Client: My target is a bacterial DinB family protein, with this sequence: MTRPAEVWLRGPIDGIHPLLQPAAHAILQVGEDVLPIVSDLTPDLLWARPAGAAAIGFHLLHLPGSLDRLLTYSRGAALTPEQLNELAAERTAHEDRPELSRLLARFATGIAASLDYIRSVSEASLLIPREVGRKRLPSTTLGLIFHAAEHSSRHAGQIVTLNIVVRPD

My starting binder is a nanobody: QVQLVESGGGLVQAGGSLRLSCAASGSIKRALEEGWYRQAPGKQRELVAAILLKKMIVYADSVKGRFTLSRDNAKNTVYLQMNSLKPEDTAVYYCNVLDYGSYWGQGTQVTVSS

In silico complex, binder last:
Amino acid sequence: MTRPAEVWLRGPIDGIHPLLQPAAHAILQVGEDVLPIVSDLTPDLLWARPAGAAAIGFHLLHLPGSLDRLLTYSRGAALTPEQLNELAAERTAHEDRPELSRLLARFATGIAASLDYIRSVSEASLLIPREVGRKRLPSTTLGLIFHAAEHSSRHAGQIVTLNIVVRPD
Amino acid sequence: QVQLVESGGGLVQAGGSLRLSCAASGSIKRALEEGWYRQAPGKQRELVAAILLKKMIVYADSVKGRFTLSRDNAKNTVYLQMNSLKPEDTAVYYCNVLDYGSYWGQGTQVTVSS
Repeated sequence: MTRPAEVWLRGPIDGIHPLLQPAAHAILQVGEDVLPIVSDLTPDLLWARPAGAAAIGFHLLHLPGSLDRLLTYSRGAALTPEQLNELAAERTAHEDRPELSRLLARFATGIAASLDYIRSVSEASLLIPREVGRKRLPSTTLGLIFHAAEHSSRHAGQIVTLNIVVRPD
Repeated sequence: QVQLVESGGGLVQAGGSLRLSCAASGSIKRALEEGWYRQAPGKQRELVAAILLKKMIVYADSVKGRFTLSRDNAKNTVYLQMNSLKPEDTAVYYCNVLDYGSYWGQGTQVTVSS
């Protein structure tokens, strides 16, 4: 079996500042780890909740949603009403049970949009103080971009494990 | 490095058809996504259709049954066949490839008149 090198070993992603390459590598790796293993899930597997854990379908929706929201904070913006509606939809995803194709479209779009945003970030902005959420907790542009990548990697790991757990055999 | 060239946009009456092409130059090794987005004036860019991992094709709900995405591997080109066009399909259409990085074409205008 030939497995490709992990993204961080493949050199710089074009157009992204060197200090942001670790975050961009992690976000792209999330796409490469998740998409192949979930692409054929049936609805029952997609929405199964083993031991009460969140379903794979929830993670597939939450991961790009959280990327979008954290990166919004990284540019100093508040969440829009549309983003708040998307957050609310994540909370009811286990009842609404959107189809896999819709979840994967949202997921792939989220990865692409995150990389586009990170490409636009200048070195001068990296240490600008930023505030997180309604509590206005302190961070920086760089800190939020890193956390967006780290958080998405954490959910990708849960998807990988859940995929093994829910499948027969 | 990947460069993308879109073509096939234009003006068409409602109910008509257009076929968009996106020709890629450069080496695409791990296309996580190859597809089309669109952006109407004053709106956010939205996914129209994409092929994931050169295998799974996904569509926005608003275009399912009307649009068909396909790929010609020999020409390294992705096509979007747009049938039964509606005025709300009016937008600039952008080709996107998510490979080692996210790459976009320059955009091609599609205008659907009533």

Where does it sit?

Consultant: On a mostly helical surface, where the target's Leu28, Leu35, Leu104, Ala108 and Ile111 offer nonpolar contacts. The site also takes in charged target residues, including Glu32, Asp116 and, in a loop, Arg10. Numbering is sequential along each chain, with no antibody scheme. Every structure and binding verdict here is computed rather than measured.

Client: Would the Arg30Asp mutant be preferred over the starting nanobody for engaging the target?

Consultant: No, the original is predicted to bind better. In CDR1, Arg30 rests against target Pro4, close to the like charge of target Arg10. Aspartate removes that repulsion but finds no lasting contact, perhaps because it is too short.

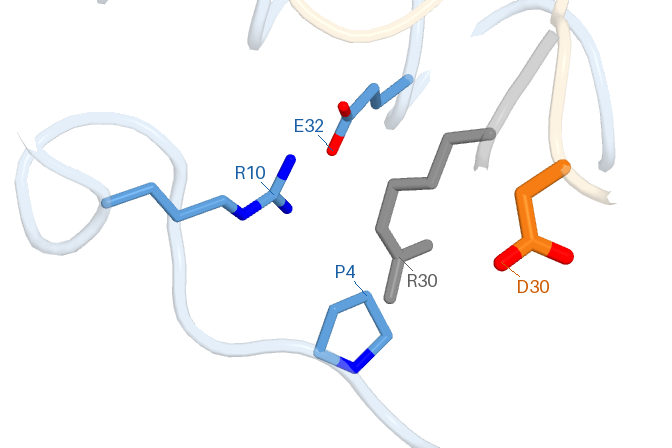
Arg30Asp near target Pro4, Arg10 and Glu32, with the old side chain gray, the new one orange and target residues blue. Dashes in these pictures mark polar contacts in a single prediction; a bond that most other predictions lack is treated as absent in the text.

Client: What do Val58Thr and Gly101Phe do to the strength of the complex?

Consultant: They are predicted to weaken it greatly. Val58 in CDR2 lies against target Ser101 and Ala105, while Gly101 in CDR3 grazes target Ile13 and Leu28. The mutant cannot be placed reliably, so its contacts are unknown. Phenylalanine may need more room than exists, but either change could be responsible.

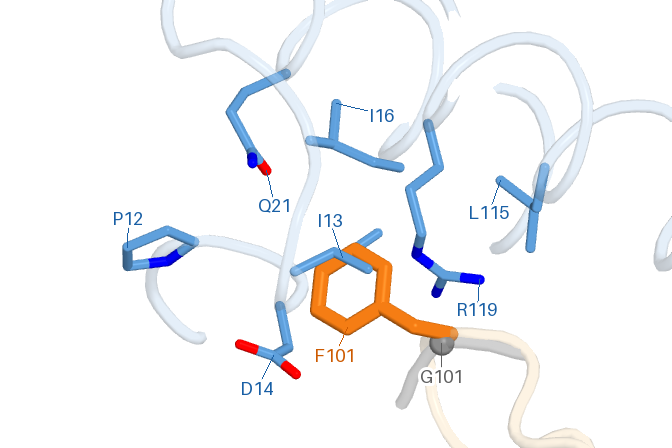
Gly101Phe overlaid on the starting pose, near target Ile13, Leu115 and Arg119.

Client: Do Leu52Ala, Leu53Tyr, Asp99Tyr and Tyr103Val together favour binding or disfavour it?

Consultant: They strongly disfavour it in the prediction, leaving no dependable pose. In CDR2, Leu52 meets target Leu104, and Leu53 meets target Leu35 and Pro36. The two CDR3 residues only brush the target, so disturbed CDR2 packing is a plausible cause.

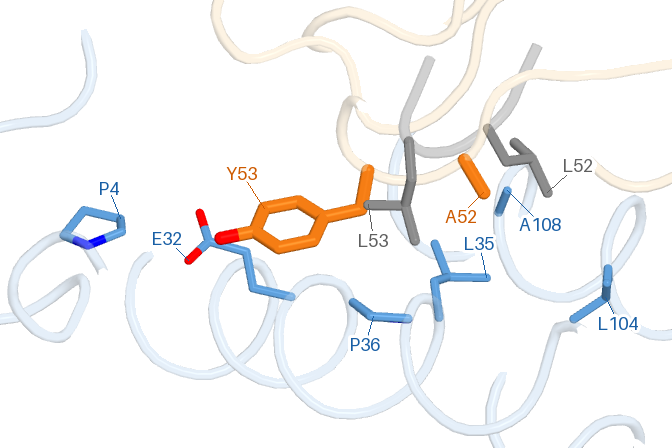
Leu53Tyr and Leu52Ala, with target Leu35, Pro36 and Leu104.

Client: What happens to affinity when Met56Val, Val58Asp, Tyr100His and Ser102Asn are introduced?

Consultant: Predicted affinity rises sharply, and this becomes the current lead, carrying all four forward. In CDR2, Val56 keeps methionine's contact with target Leu104 and adds target Ser101. Asp58 retains valine's contacts while gaining a hydrogen bond to that serine and a salt bridge with target Arg102.

In CDR3, His100 still lies against target Arg10 and Ile13 and bonds to the Gly11 backbone, but gives up tyrosine's contacts with target Val7, His25 and Leu28. Asn102 preserves serine's hydrogen bonds to target Asp116 and Arg119, adding packing against target Ala112 and Asp116. Elsewhere, binder Arg30 gains a salt bridge with target Glu32. Better charge pairing may help, though no single change can take the credit.

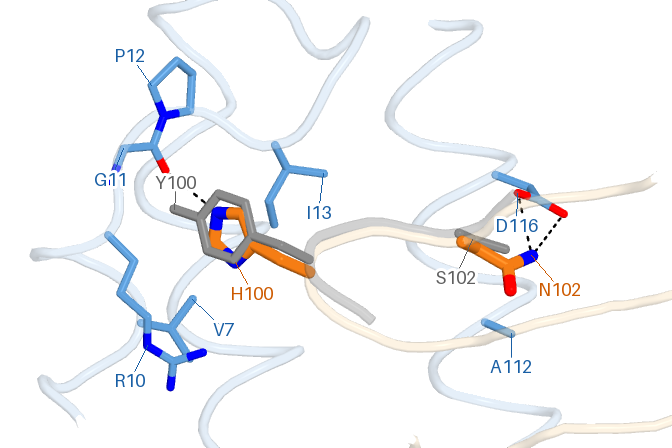
Tyr100His and Ser102Asn, with target Arg10, Gly11, Ile13, Ala112 and Asp116.

Client: What happens to binding when the current lead carries Arg30Tyr and Lys55Tyr?

Consultant: It is expected to deteriorate badly, with no trustworthy placement. Tyrosine cannot reproduce Arg30's salt bridge with target Glu32, whereas Lys55 in CDR2 only skims target Ser39. That points tentatively to position 30.

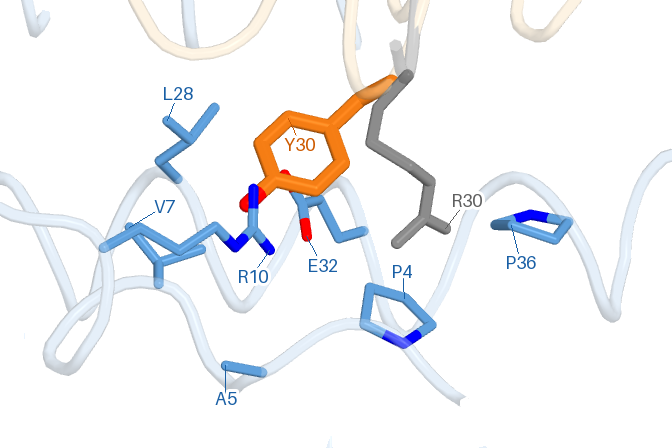
Arg30Tyr overlaid on the lead's pose, near target Pro4, Arg10 and Glu32.

Client: Would a mutant with Arg30Asn, Leu32Tyr, Leu52Pro and Gly101Ser be preferred?

Consultant: No, the current lead is predicted to bind far better. Its CDR1 Leu32 sits against target Gly31, Glu32 and Leu35, and its Leu52 against target Leu104 and Ala105. Tyrosine might crowd the first patch and proline distort CDR2, while Arg30's charge and Gly101's flexibility also go. With the pose uncertain, these remain guesses.

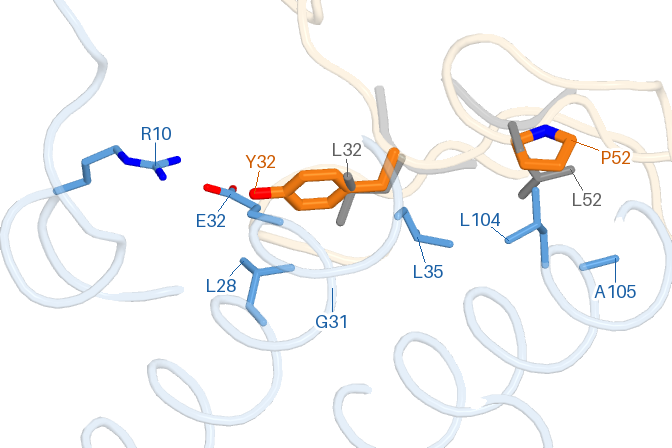
Leu32Tyr and Leu52Pro overlaid on the lead's pose, near target Gly31, Leu35 and Leu104.

Client: What does Asp99Tyr alone do to the strength of the complex?

Consultant: Nothing notable is predicted, so the current lead keeps aspartate. Either residue makes only glancing contact with target Leu28, which may explain the tolerance. Binder Arg30 loses both its salt bridge and its nearby like charge, and binder Glu33 loses a hydrogen bond to target Thr109, without evident net cost.

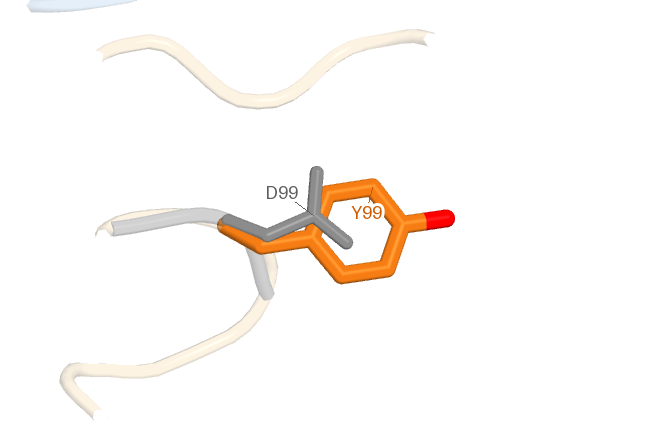
Asp99Tyr, with no target residue close enough to draw.

Client: Does His100Tyr favour binding or disfavour it?

Consultant: It heavily disfavours modelled binding. Histidine fits against the target loop at Arg10, Gly11 and Ile13, while the tyrosine mutant has no convincing pose. Yet tyrosine made extensive contacts here in the starting design. The preference may depend on the accompanying changes, and the contacts don't explain it.

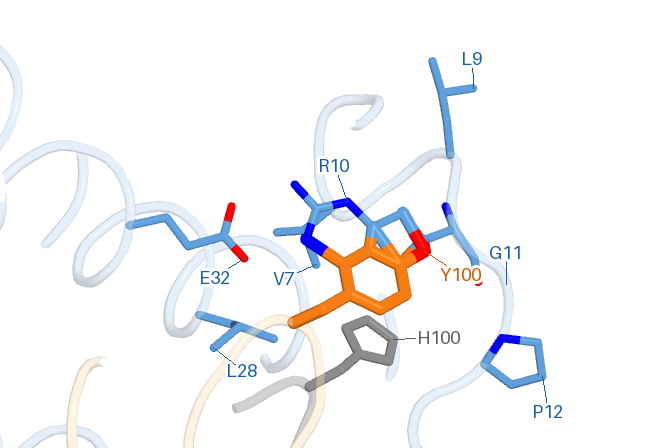
His100Tyr, with target Val7, Arg10, Gly11 and Leu28.

Client: What happens to affinity with Leu53Tyr and His100Trp?

Consultant: Computed affinity falls steeply, and the binding position becomes unclear. Larger aromatics replace both the leucine on target Leu35 and Pro36 and the histidine bonded to target Gly11. Either might fit poorly, and their effects cannot be separated.

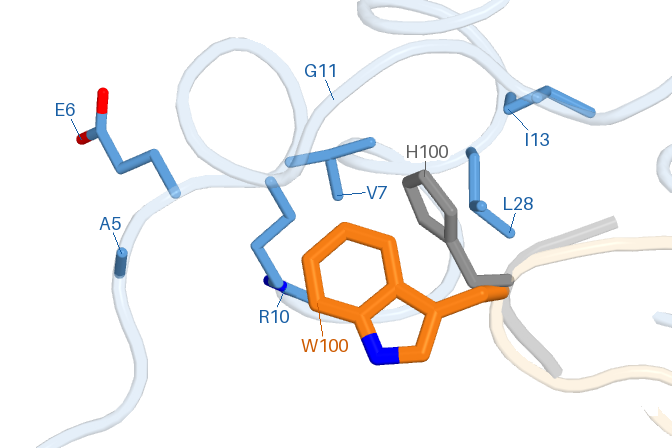
His100Trp overlaid on the lead's pose, near target Arg10, Gly11 and Ile13.

Client: What happens to binding when the nanobody carries Arg30Lys, Leu32Ile, Ile57Leu and Gly101Asn?

Consultant: Predicted binding deteriorates severely, with no reliable arrangement. Three changes are conservative, but lysine may pair differently with target Glu32, and isoleucine presents another shape to that helix. Binder Ile57 scarcely reaches target Ser101. Asparagine could also crowd the spot where glycine approaches target Ile13, Leu28 and Leu115.

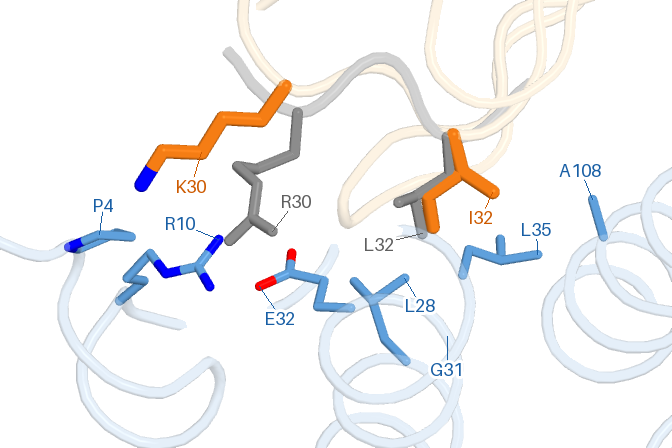
Leu32Ile and Arg30Lys overlaid on the lead's pose, near target Pro4, Glu32 and Leu35.

Client: Would the Arg30Ser and Tyr59Trp mutant be preferred?

Consultant: No, the current lead is expected to bind much better, and the mutant's pose is unresolved. Serine cannot form a salt bridge with target Glu32. Tyr59 in CDR2 bonds to target Arg102 through its backbone, which tryptophan could also do unless its bulk shifts the loop.

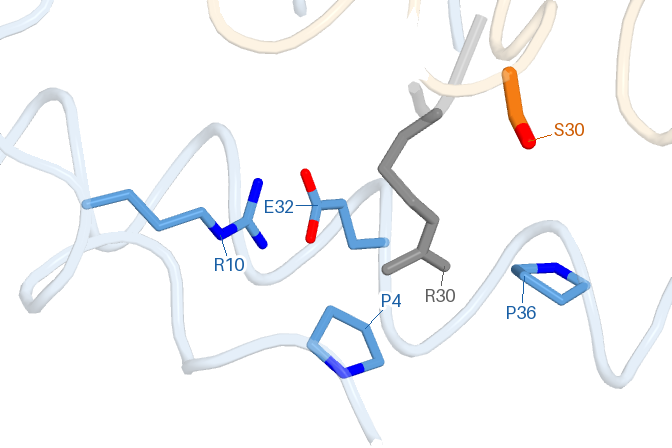
Arg30Ser overlaid on the lead's pose, near target Pro4, Arg10 and Glu32.

Client: What do Val56Met, Tyr59Asn, Leu98Phe and Asn102Trp do to the strength of the complex?

Consultant: They weaken the modelled complex markedly, leaving its geometry in doubt. In CDR3, Leu98 nestles against target Ile111 and Ala112, and Asn102 bonds to target Asp116. Two large rings may crowd that helix, although the CDR2 changes could contribute too.

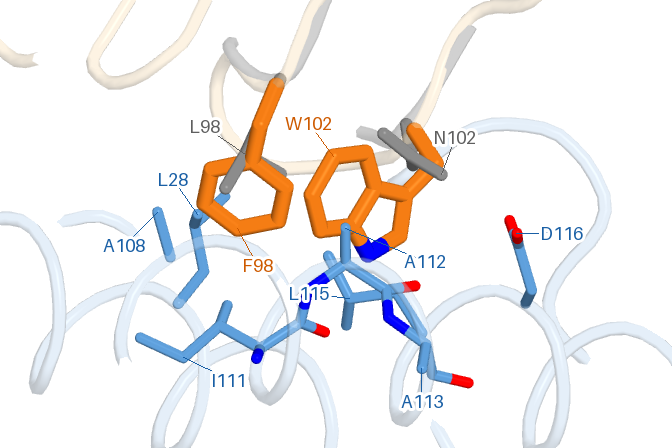
Leu98Phe and Asn102Trp overlaid on the lead's pose, near target Ile111, Ala112 and Asp116.

Client: Do Leu32Lys and His100Tyr favour binding or disfavour it?

Consultant: They are predicted to disfavour it strongly, and no credible pose emerges. Lysine would bring a charge beside target Leu35, where leucine offers nonpolar contact. But His100Tyr already does great harm alone, so this says little about lysine.

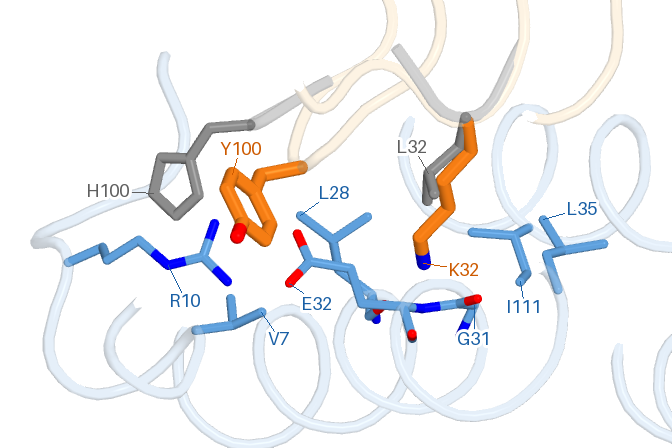
His100Tyr and Leu32Lys overlaid on the lead's pose, near target Arg10, Glu32 and Leu35.

Client: What happens to affinity when Leu52Ile is introduced?

Consultant: Predicted affinity rises, and Ile52 joins the current lead. It keeps leucine's contacts with target Leu104 and Ala105 and also reaches target Leu35. Branching nearer the backbone seems to let it span both helices. Binder Leu98 gains contact with target Leu28, and binder Leu47 with target Thr109, although binder Glu33 and Tyr37 lose their hydrogen bonds to that threonine.

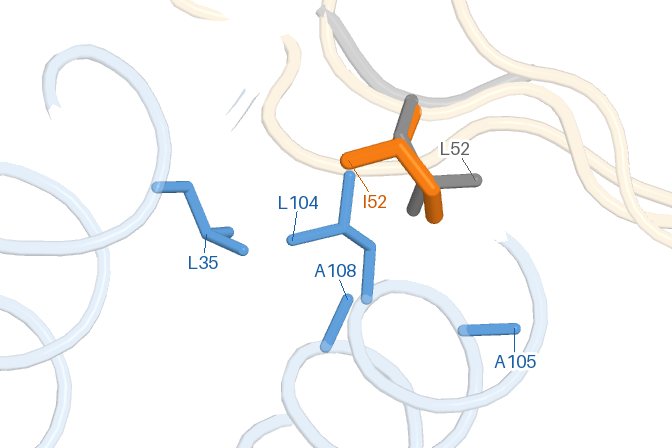
Leu52Ile, with target Leu35, Leu104, Ala105 and Ala108.

Client: What happens to binding when this lead carries Arg30Gly and Leu98Phe?

Consultant: It is expected to deteriorate greatly, with no settled placement. Glycine removes the side chain that meets target Pro4 and Glu32. Phenylalanine puts a rigid ring where leucine fits among target Leu28, Ile111 and Ala112. Either could account for the loss.

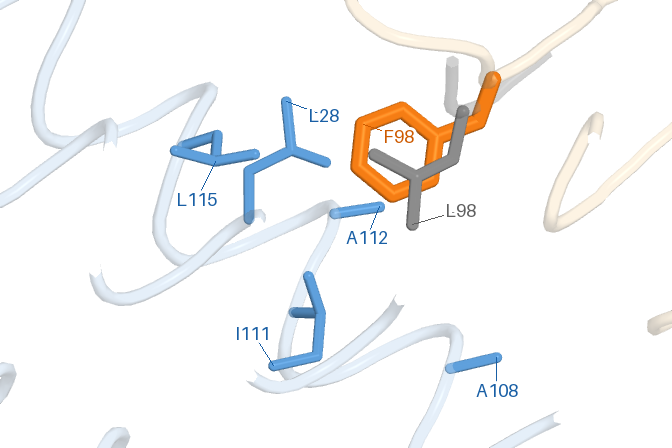
Leu98Phe, with target Leu28, Ile111 and Ala112.

Client: Would Leu98Trp alone be preferred over the current lead?

Consultant: No, the lead is predicted to bind far better. The mutant cannot be positioned with confidence, but here position 98 is isolated. The space among target Leu28, Ile111 and Ala112 probably suits leucine better than a broad ring, consistent with both mutants containing Leu98Phe.

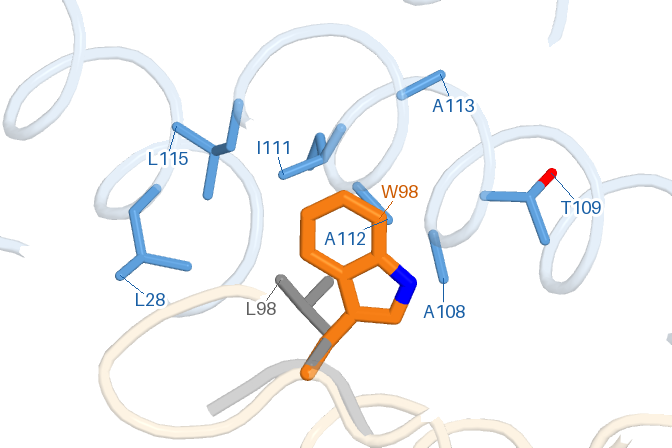
Leu98Trp overlaid on the lead's pose, near target Leu28, Ile111 and Ala112.

Client: What do Glu33Met and Leu53Ile do to the strength of the complex?

Consultant: They are predicted to strengthen it, and both are kept. In CDR1, Met33 retains glutamate's contact with target Ala108 and adds target Thr109, plausibly suiting that uncharged patch better than an acid does. Ile53 covers target Leu35 and Pro36 as leucine did. Binder Lys55 now hydrogen-bonds to target Ser39, while binder Leu47 loses contact with Thr109. Neither change can be credited separately.

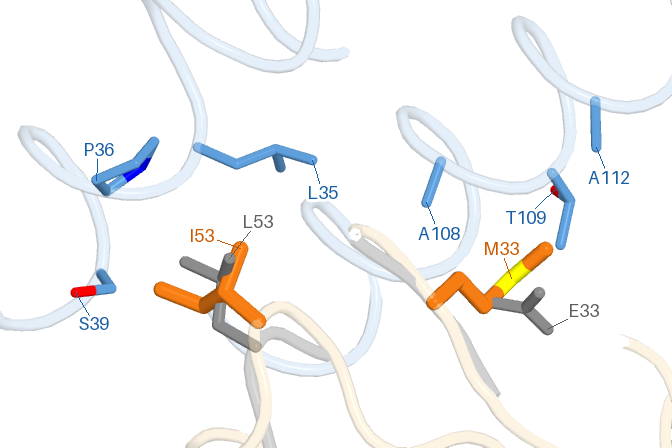
Leu53Ile and Glu33Met, with target Leu35, Pro36, Ser39, Ala108 and Thr109.

Client: Which design comes out best overall?

Consultant: That last mutant, with Glu33Met, Leu52Ile, Leu53Ile, Met56Val, Val58Asp, Tyr100His and Ser102Asn. It is predicted to bind far better than the start, with a confidently modelled interface. Its sequence is: QVQLVESGGGLVQAGGSLRLSCAASGSIKRALMEGWYRQAPGKQRELVAAIIIKKVIDYADSVKGRFTLSRDNAKNTVYLQMNSLKPEDTAVYYCNVLDHGNYWGQGTQVTVSS

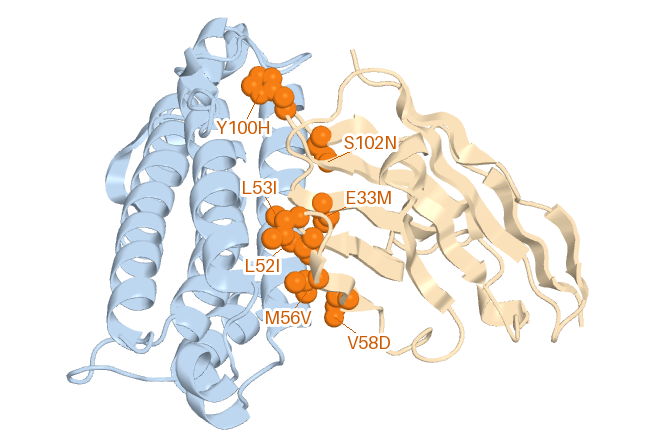
The whole final complex, with the target pale blue, the binder pale orange and side chains that differ from the start as orange spheres.

Client: So what does this target want from a binder?

Consultant: The predictions favour a nonpolar centre built from medium-sized, non-aromatic side chains. Binder Leu32, Ile52 and Ile53 gather around target Leu35, binder Val56 meets target Leu104, binder Met33 covers target Ala108 and Thr109, and binder Leu98 fits beside target Ile111. Shape matters, since even leucine and isoleucine differ at position 52.

Around that centre they favour matched polar partners: binder Arg30 for target Glu32, binder Asp58 for target Arg102, binder His100 for the target's Gly11 backbone, and binder Asn102 for target Asp116. Support for Met33, Ile53, Val56, Asp58 and Asn102 comes only from combined changes.

They argue most directly against aspartate at binder position 30, tryptophan at 98 and, once the accompanying changes are present, tyrosine at 100. Every mutant that replaces binder Arg30, Leu32 or Gly101, or puts tyrosine at 53, also fares worse, so those changes are best avoided, although nearly all that evidence comes from several changes made together.